# Designing an antibody Fv against a DUF4258 protein

Our target is a DUF4258 domain-containing protein from Micromonosporaceae. The site centres on a loop carrying two aspartates and the helix that follows it, with a second loop and some charged strand residues alongside.

Here is the target: MPELWPEGTEWDDGNFGHATAHGISADEIDQVIANGPVYRRNKRGRSADYLALGTTDGGRRVVVAVEWRPATRRVRPITAWEEGQ

And here is our starting antibody Fv: VH: DVQLQESGPSLVKPSQTLSLTCSVTGDSITSDFWSWIRKFPGNRLEYMGYVSYKGATEYNPSLKSRISITRDTSKNQYYLDLNSVTTEDTATYYCANGDKGYWGQGTLVTVSA VL: DIVLTQSPATLSVTPGNSVSLSCRASQSVSDFLHWYQQKSHESPRLLIKYATQSMSGIPSRFSGSGSGTDFTLSINSVETEDFGMYFCQQNRNPPYTFGGGTKLEIK

Computed backbone of the complex, before any changes:
Amino acid sequence: MPELWPEGTEWDDGNFGHATAHGISADEIDQVIANGPVYRRNKRGRSADYLALGTTDGGRRVVVAVEWRPATRRVRPITAWEEGQ
Amino acid sequence: DVQLQESGPSLVKPSQTLSLTCSVTGDSITSDFWSWIRKFPGNRLEYMGYVSYKGATEYNPSLKSRISITRDTSKNQYYLDLNSVTTEDTATYYCANGDKGYWGQGTLVTVSA
Amino acid sequence: DIVLTQSPATLSVTPGNSVSLSCRASQSVSDFLHWYQQKSHESPRLLIKYATQSMSGIPSRFSGSGSGTDFTLSINSVETEDFGMYFCQQNRNPPYTFGGGTKLEIK
Repeated sequence: MPELWPEGTEWDDGNFGHATAHGISADEIDQVIANGPVYRRNKRGRSADYLALGTTDGGRRVVVAVEWRPATRRVRPITAWEEGQ
Repeated sequence: DVQLQESGPSLVKPSQTLSLTCSVTGDSITSDFWSWIRKFPGNRLEYMGYVSYKGATEYNPSLKSRISITRDTSKNQYYLDLNSVTTEDTATYYCANGDKGYWGQGTLVTVSA
Repeated sequence: DIVLTQSPATLSVTPGNSVSLSCRASQSVSDFLHWYQQKSHESPRLLIKYATQSMSGIPSRFSGSGSGTDFTLSINSVETEDFGMYFCQQNRNPPYTFGGGTKLEIK
């Protein structure tokens, strides 16, 4: 399992609406990534390379599907949902 | 309902700055990404750039030295400035939110001496 | 830049027949491919987002398929109001790009 230490998230006009569509805000996704989540590889052929499993500052347990961006050392969120959903 | 409306001059002389306004109603421009897109004669569309929910901008590299996108959150408007225009900048200009499918009606800007 | 190649450039069809419009990307855009319709003197209308997700209010005769580099917009039983231009658009990587369009016209 890779240990990713991203420098943060990457938001653009391509991912903002897609990633926030399931009731997890961009600020909450940023918190999950900043709080040191556990990373697992996603299924091959998916746009998101990894699943980030972690918590928001408010204690919500969230899974964030992310693309790894090696040039910027950031993750680009693709979708997110609360664990148990 | 969310509506977008472009406004500005329809005729601009070469070497001048093209300035357009997008007025947004029904949603806050601080909640999403807002873009400018243009359509040239001959049906070619070009994505010009966006302003983010936090005011960050990204521009098409083909326009980088000439384009500026700004906003006024108190008026719920965002703006396009395109410097040093030529006749090749003649196009219909749209403001848009692509993910939600919101587009203004478009404004034709002709660049002519 | 990611180039989107649409084919055919013009498609002549008799109303009631079905058609497929192709969009091919120069590199993978995953499912970040969207389909627009634009009729004369109108703004683009988003039909399908993320390759397959129909927008609210779009007739069920429109459907999208594909992922990666090869995408199709299908129109079953074309109606007279469907004639116009169709564009694909990618937002996987900046600069975001549009295809050159397919003109759908009456045969």

Nobody has measured binding here: every structure and outcome we discuss is a computed prediction. Binder residues carry H: for the heavy chain or L: for the light, and target residues have no prefix. Numbering runs sequentially along each chain, without an antibody scheme. Each variant is built on the best design so far, which we call the baseline.

1. We begin in CDR-H2 with H:Tyr50→Phe and H:Tyr53→His. The first tyrosine lies against Asp12 and Asp13, the second against Phe16. Placed in the baseline, the pair leaves predicted binding about where it was, so we keep the starting design. Both new rings touch the same partners, which suggests that neither hydroxyl contributes much.

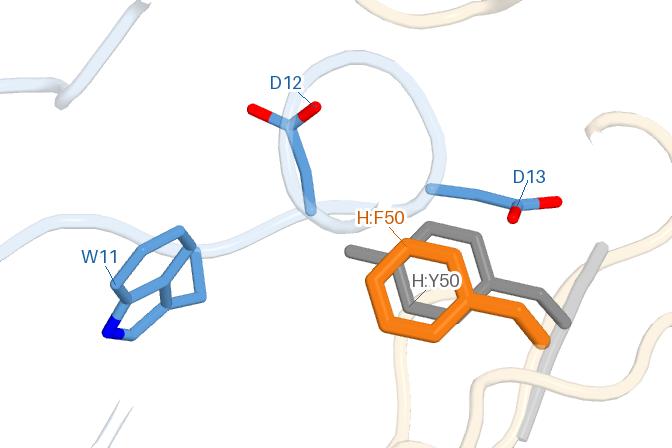
H:Tyr50→Phe beside Trp11, Asp12 and Asp13, with the old side chain gray, the new one orange and target residues blue. Only one of the repeated predictions is pictured each time, with dashes for its possible hydrogen bonds; the text goes by what most predictions agree on, which may be fewer bonds.

2. Now take H:Asp32→Met in CDR-H1 and L:Tyr50→Gln in CDR-L2. The aspartate rests on Phe16 and the tyrosine on His18. Given these substitutions, modelled binding stays about level, and the baseline stands. Methionine only grazes Phe16, while glutamine still meets His18. Apparently that contact can be made without an aromatic ring.

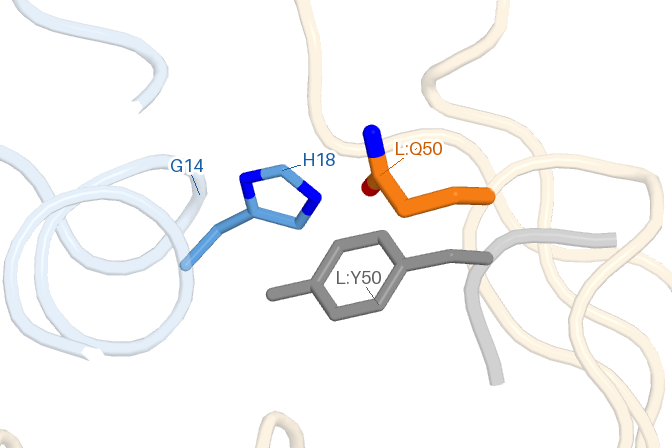
L:Tyr50→Gln with Gly14 and His18.

3. This variant combines H:Ser31→Gly with L:Tyr96→Arg. The serine just brushes Phe16. The tyrosine, in CDR-L3, lies on Asp13 and hydrogen bonds to Asp12 and to the backbone of Asp13 and Gly14. Against the baseline, the prediction comes out far worse. The binder cannot be placed reliably, so we can only infer why: a flexible arginine, despite its complementary charge, probably cannot reproduce the tyrosine's fit to the acidic loop.

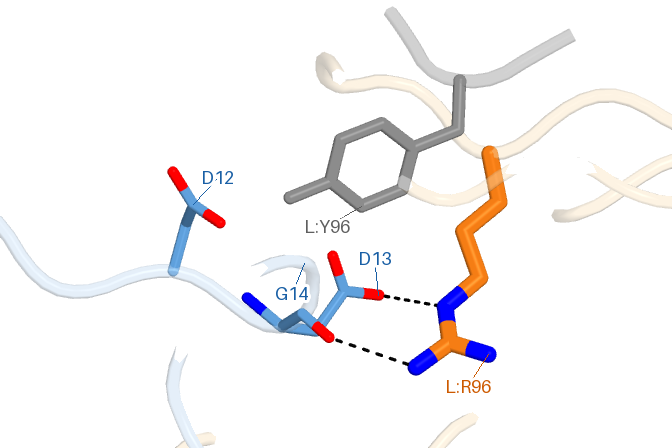
L:Tyr96→Arg with Asp12, Asp13 and Gly14.

4. Here we have L:Ser30→Ile, L:Tyr50→Val, L:Arg92→Ile and L:Tyr96→His. The serine hydrogen bonds to Ser47, the arginine forms a salt bridge with Glu67, and the tyrosines meet His18 and the acidic loop, respectively. The set is predicted to strongly disfavor complex formation. The Ser47 hydrogen bond and the salt bridge disappear, and L:His96 scarcely reaches Asp13 and Gly14. The lost polar contacts are a plausible cause, though we cannot apportion the blame.

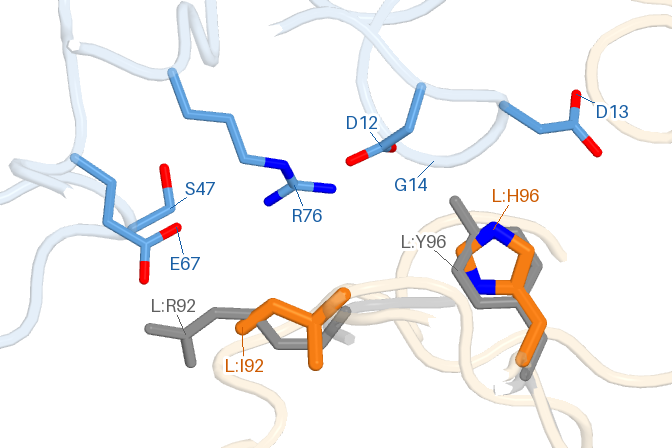
L:Arg92→Ile and L:Tyr96→His with Asp12, Asp13, Gly14, Ser47, Glu67 and Arg76.

5. Consider H:Asp99→Glu, in CDR-H3, with L:Tyr50→His. The old residues sit against Gly17 and His18, respectively, on the helix. The computed effect on binding is negative. Histidine keeps the His18 contact, but glutamate only skims Gly17 and His18. Its extra methylene may fit poorly, or the smaller ring may cover the helix less well.

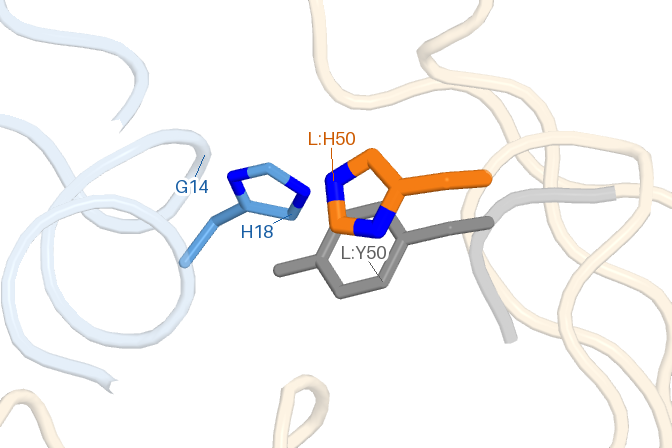
L:Tyr50→His with Gly14 and His18.

6. Next come H:Tyr50→Arg and L:Phe32→Gly. The tyrosine lies over Asp12 and Asp13, and the phenylalanine, in CDR-L1, touches Gly14 and Ile78. Put into the baseline, they shift predicted binding sharply for the worse, and no dependable bound arrangement emerges. Removing rings from both chains probably strips away surface that cradles the acidic loop, and the added positive charge does not make up for it.

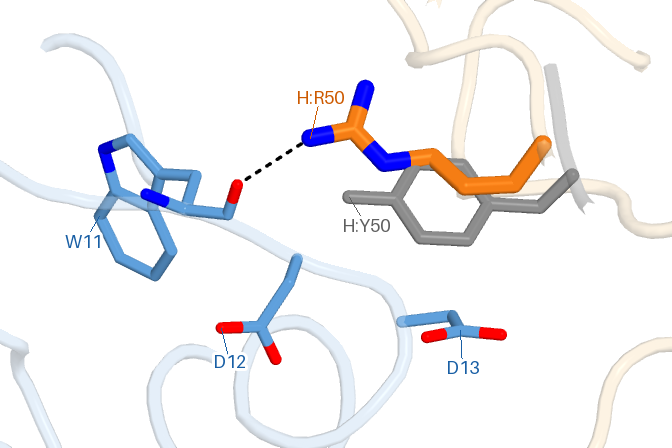
H:Tyr50→Arg with Trp11, Asp12 and Asp13.

7. We turn to H:Ser35→Gly, L:Tyr50→Asp, L:Arg92→Lys and L:Tyr96→Phe. The serine grazes Asp13, L:Tyr50 covers His18, the arginine pairs with Glu67, and L:Tyr96 hydrogen bonds to the acidic loop. With these substitutions, expected binding drops. Lysine preserves the salt bridge, but glycine makes no steady contact and aspartate hardly reaches His18. L:Phe96 still lies on Asp12 and Asp13, but without a hydroxyl it loses the hydrogen bonds, which is likely part of the cost.

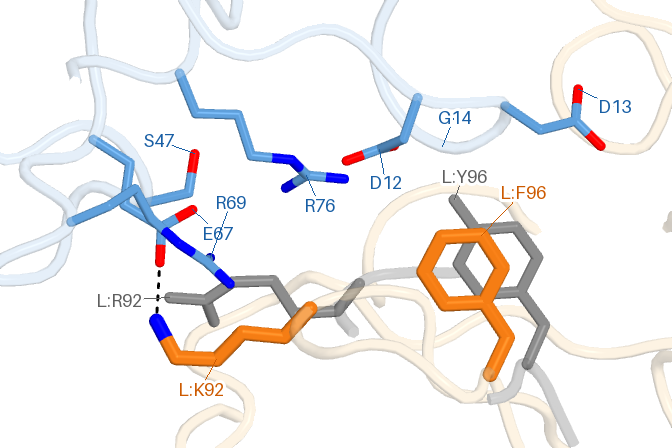
L:Arg92→Lys and L:Tyr96→Phe with Asp12, Asp13, Gly14, Glu67, Arg69 and Arg76.

8. Now try H:Ser35→Glu with H:Tyr50→Gly. The serine sits at the edge of Asp13, while the tyrosine covers both loop aspartates. The computed comparison with the baseline reads far worse, with no trustworthy complex to inspect. Glutamate would bring negative charge close to Asp13, and glycine would leave a gap where the ring was. Either could be responsible.

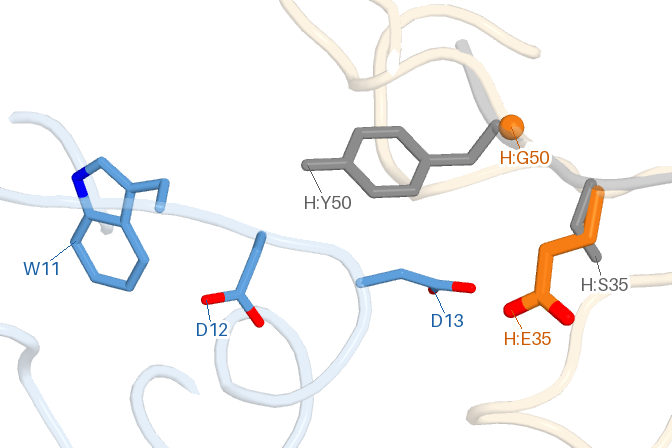
H:Tyr50→Gly and H:Ser35→Glu, laid onto the baseline's pose, with Trp11, Asp12 and Asp13.

9. This variant carries H:Ser31→Asn, H:Phe33→Gln, L:Ser30→Ile and L:Tyr50→Lys. The phenylalanine nestles among Trp11, Asp12, Asp13 and Phe16. H:Ser31 brushes Phe16, and the light-chain residues meet Ser47 and His18. In the prediction, the combination heavily disfavors complex formation, and the binder's placement is uncertain. Losing so central a ring is a reasonable suspect, but that substitution is not tested alone.

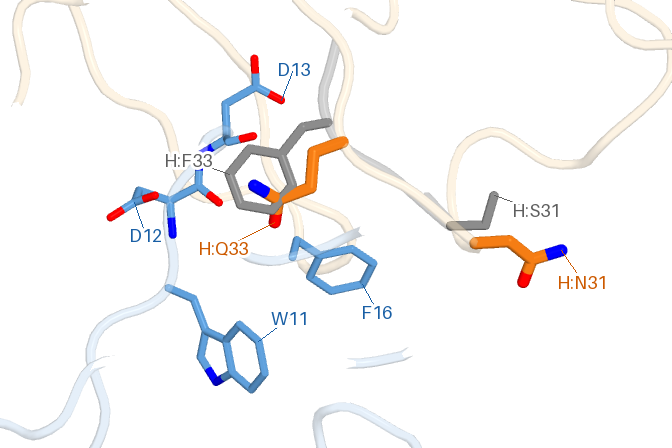
H:Phe33→Gln and H:Ser31→Asn with Trp11, Asp12, Asp13 and Phe16.

10. Here the substitutions are H:Phe33→Trp, H:Tyr50→Phe, L:Tyr50→Thr and L:Tyr96→Lys. L:Tyr50 rests on His18, and the other rings surround the acidic loop. The effect on modelled binding is strongly negative, and again we have no reliable contacts to read. Since H:Phe50 is tolerated in variant 1, suspicion falls elsewhere, particularly on the loss of L:Tyr96 and the bulk of tryptophan.

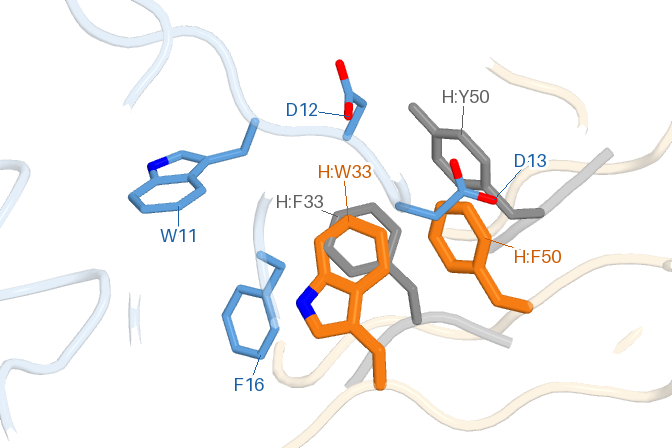
H:Phe33→Trp and H:Tyr50→Phe with Trp11, Asp12, Asp13 and Phe16.

11. Next come L:Ser30→Asp and L:Asn91→His. The serine hydrogen bonds to Ser47. The asparagine, in CDR-L3, touches Gly14 and bonds through its own backbone to Arg76. Placed in the baseline, the pair shifts predicted binding favorably, and we carry both forward. Aspartate keeps the Ser47 bond. Histidine gives up the Arg76 bond, but lies against Asp13 and Gly14 and hydrogen bonds to the Asp13 backbone. Nearby, L:Phe32 gains contact with His18, and L:Tyr96 settles against Gly14. A closer fit around the loop may explain the gain, although the substitutions arrive together.

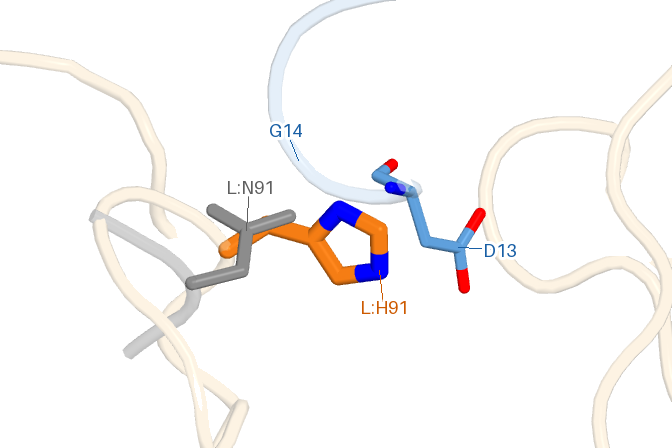
L:Asn91→His with Asp13 and Gly14.

12. In CDR-H3 we now make H:Gly98→Ile and H:Asp99→Asn. The glycine has no steady partner, and in this baseline the aspartate only skims Asp13, Gly17 and His18. Given this pair, computed binding rises, and both join the baseline. The new side chains touch the target only lightly, so their contacts explain little, though L:His91 gains a hydrogen bond to the Asp13 side chain. Perhaps removing a negative charge near Asp13 eases repulsion, or replacing glycine steadies the CDR.

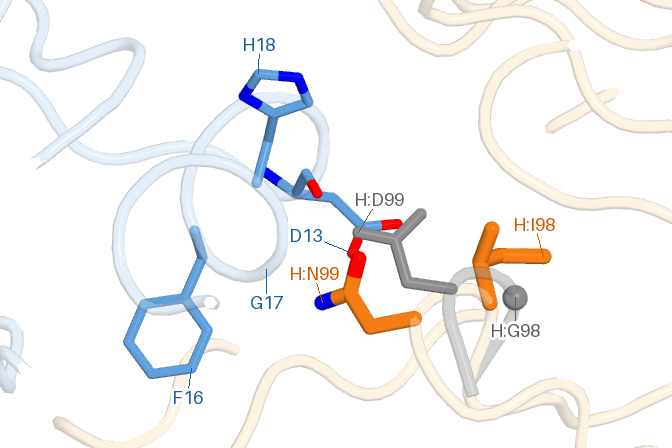
H:Asp99→Asn and H:Gly98→Ile with Asp13, Phe16, Gly17 and His18.

13. Consider H:Phe33→Tyr, L:Asp30→Glu, L:Asp31→Glu and L:Tyr50→Trp. The phenylalanine sits against the acidic loop and Phe16, L:Asp30 now just grazes Arg46 and Ser47, and the other two hydrogen bond to His18. Set against the baseline, this variant is predicted to be better, and we keep all four. H:Tyr33 adds a hydrogen bond to the Asp12 backbone. L:Glu30 bonds to both the side chain and backbone of Ser47, while L:Glu31 retains the His18 bond. Tryptophan trades a hydrogen bond for broader contact across Gly17, His18 and Ala21, and Asp13 exchanges H:Tyr47 for H:Ser35 as a partner. Similar chemistry with longer reach seems to help, but no single substitution can claim the credit.

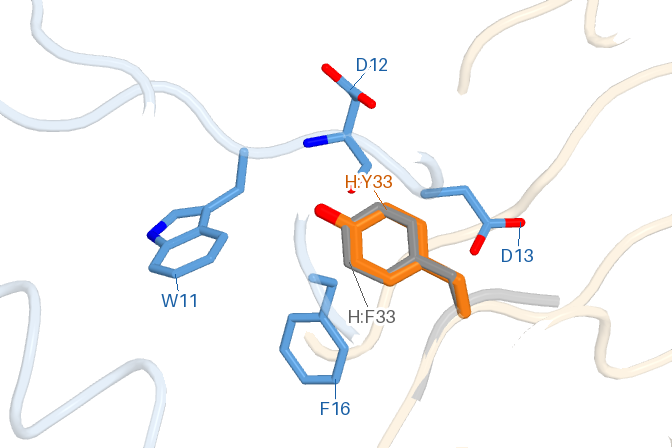
H:Phe33→Tyr with Trp11, Asp12, Asp13 and Phe16.

14. Now take L:Glu30→Asn and L:Tyr96→Ser. The glutamate hydrogen bonds to Ser47, and the tyrosine to the stretch from Asp12 to Gly14. Together they are expected to greatly disfavor complex formation. Asparagine still bonds to the Ser47 backbone, but serine has no steady contact with the target. H:Asn99 also loses a bond it makes to Asp13 in the baseline, and L:His91 loses its bond to that residue's backbone. The tyrosine may therefore help hold the loop in place for its neighbors.

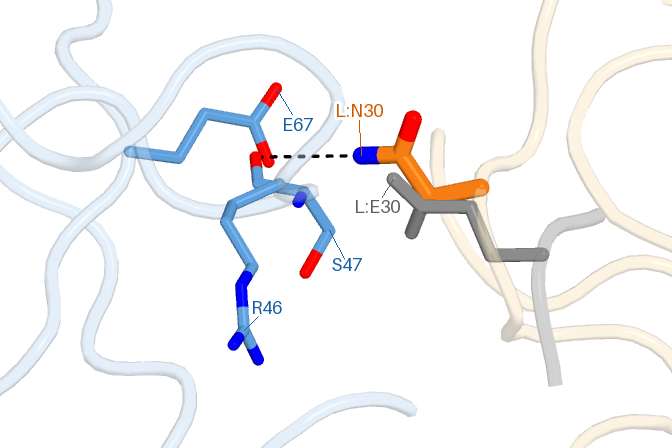
L:Glu30→Asn with Arg46, Ser47 and Glu67.

15. This variant brings H:Tyr50→Arg, H:Tyr53→Ala, L:Glu30→Leu and L:Tyr96→Ser. H:Tyr50 and L:Tyr96 flank the acidic loop, H:Tyr53 meets Phe16, and the glutamate holds Ser47. The predicted effect on binding is severely negative, and no convincing complex forms in the model. The combined loss of aromatic surface and hydrogen bonding groups is the likely reason.

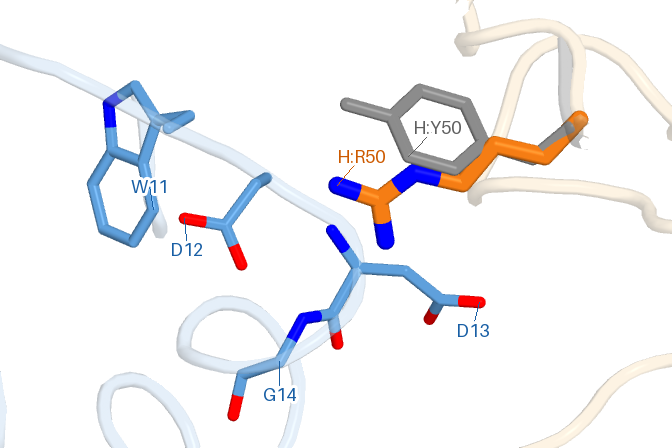
H:Tyr50→Arg, laid onto the baseline's pose, with Trp11, Asp12, Asp13 and Gly14.

16. We turn to H:Tyr33→Arg and L:Phe32→His. The tyrosine bonds to the Asp12 backbone and lies on Asp12, Asp13 and Phe16, while the phenylalanine rests on His18. Introduced into the baseline, they shift modelled binding very unfavorably, leaving the binder without a reliable position. Arginine again appears a poor replacement for a ring beside this loop, though the more polar histidine may contribute.

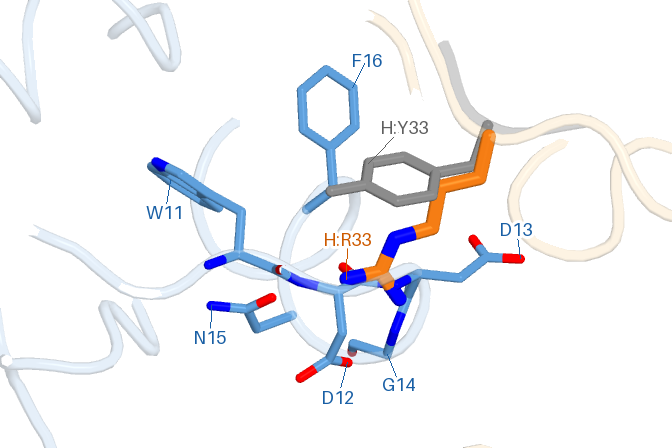
H:Tyr33→Arg, laid onto the baseline's pose, with target residues Trp11 through Phe16.

The best design overall is thus variant 13, which is predicted to bind far better than the start and has a confidently modelled interface. Relative to the start, it carries H:Phe33→Tyr, H:Gly98→Ile, H:Asp99→Asn, L:Ser30→Glu, L:Asp31→Glu, L:Tyr50→Trp and L:Asn91→His.

Here is its sequence: VH: DVQLQESGPSLVKPSQTLSLTCSVTGDSITSDYWSWIRKFPGNRLEYMGYVSYKGATEYNPSLKSRISITRDTSKNQYYLDLNSVTTEDTATYYCANINKGYWGQGTLVTVSA VL: DIVLTQSPATLSVTPGNSVSLSCRASQSVEEFLHWYQQKSHESPRLLIKWATQSMSGIPSRFSGSGSGTDFTLSINSVETEDFGMYFCQQHRNPPYTFGGGTKLEIK

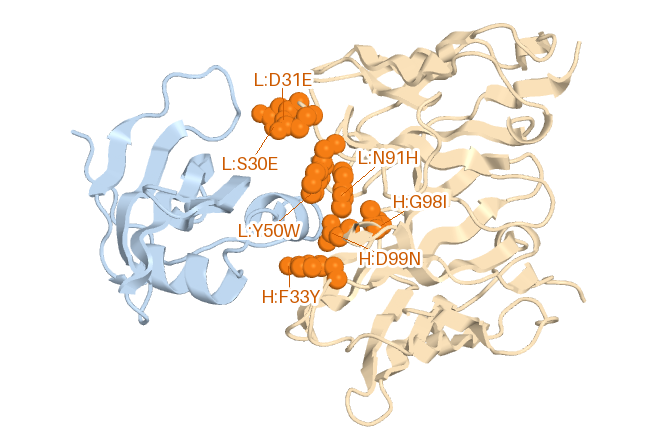
The whole final complex, with the target pale blue, the binder pale orange and side chains that differ from the start as orange spheres.

So what does this target want from a binder? Above all, the predictions favor enclosing Asp12, Asp13 and Gly14 with rings and hydrogen bond donors. That means tyrosine at L:96 and H:33, histidine at L:91, and tyrosine or phenylalanine at H:50. Small, neutral polar residues, H:Ser35 and H:Asn99, complete the bonding to Asp13, with H:Ile98 alongside.

Along the helix, the predictions favor rings at H:53 for Phe16 and at L:32 and L:50 for His18, although L:50 also tolerates glutamine. At the rim, the favored design has glutamates at L:30 and L:31 reaching Ser47 and His18, and a positive side chain at L:92 pairing with Glu67.

They disfavor replacing L:Tyr96, since every variant that does so fares worse. They also disfavor cutting interface rings down to small residues, swapping the rings around the acidic loop for arginine or lysine, and probably adding negative charge near Asp13. Because the substitutions always come in groups, these preferences remain inferences, but they suggest that this acidic loop rewards shape and well-placed hydrogen bonds more than opposite charge.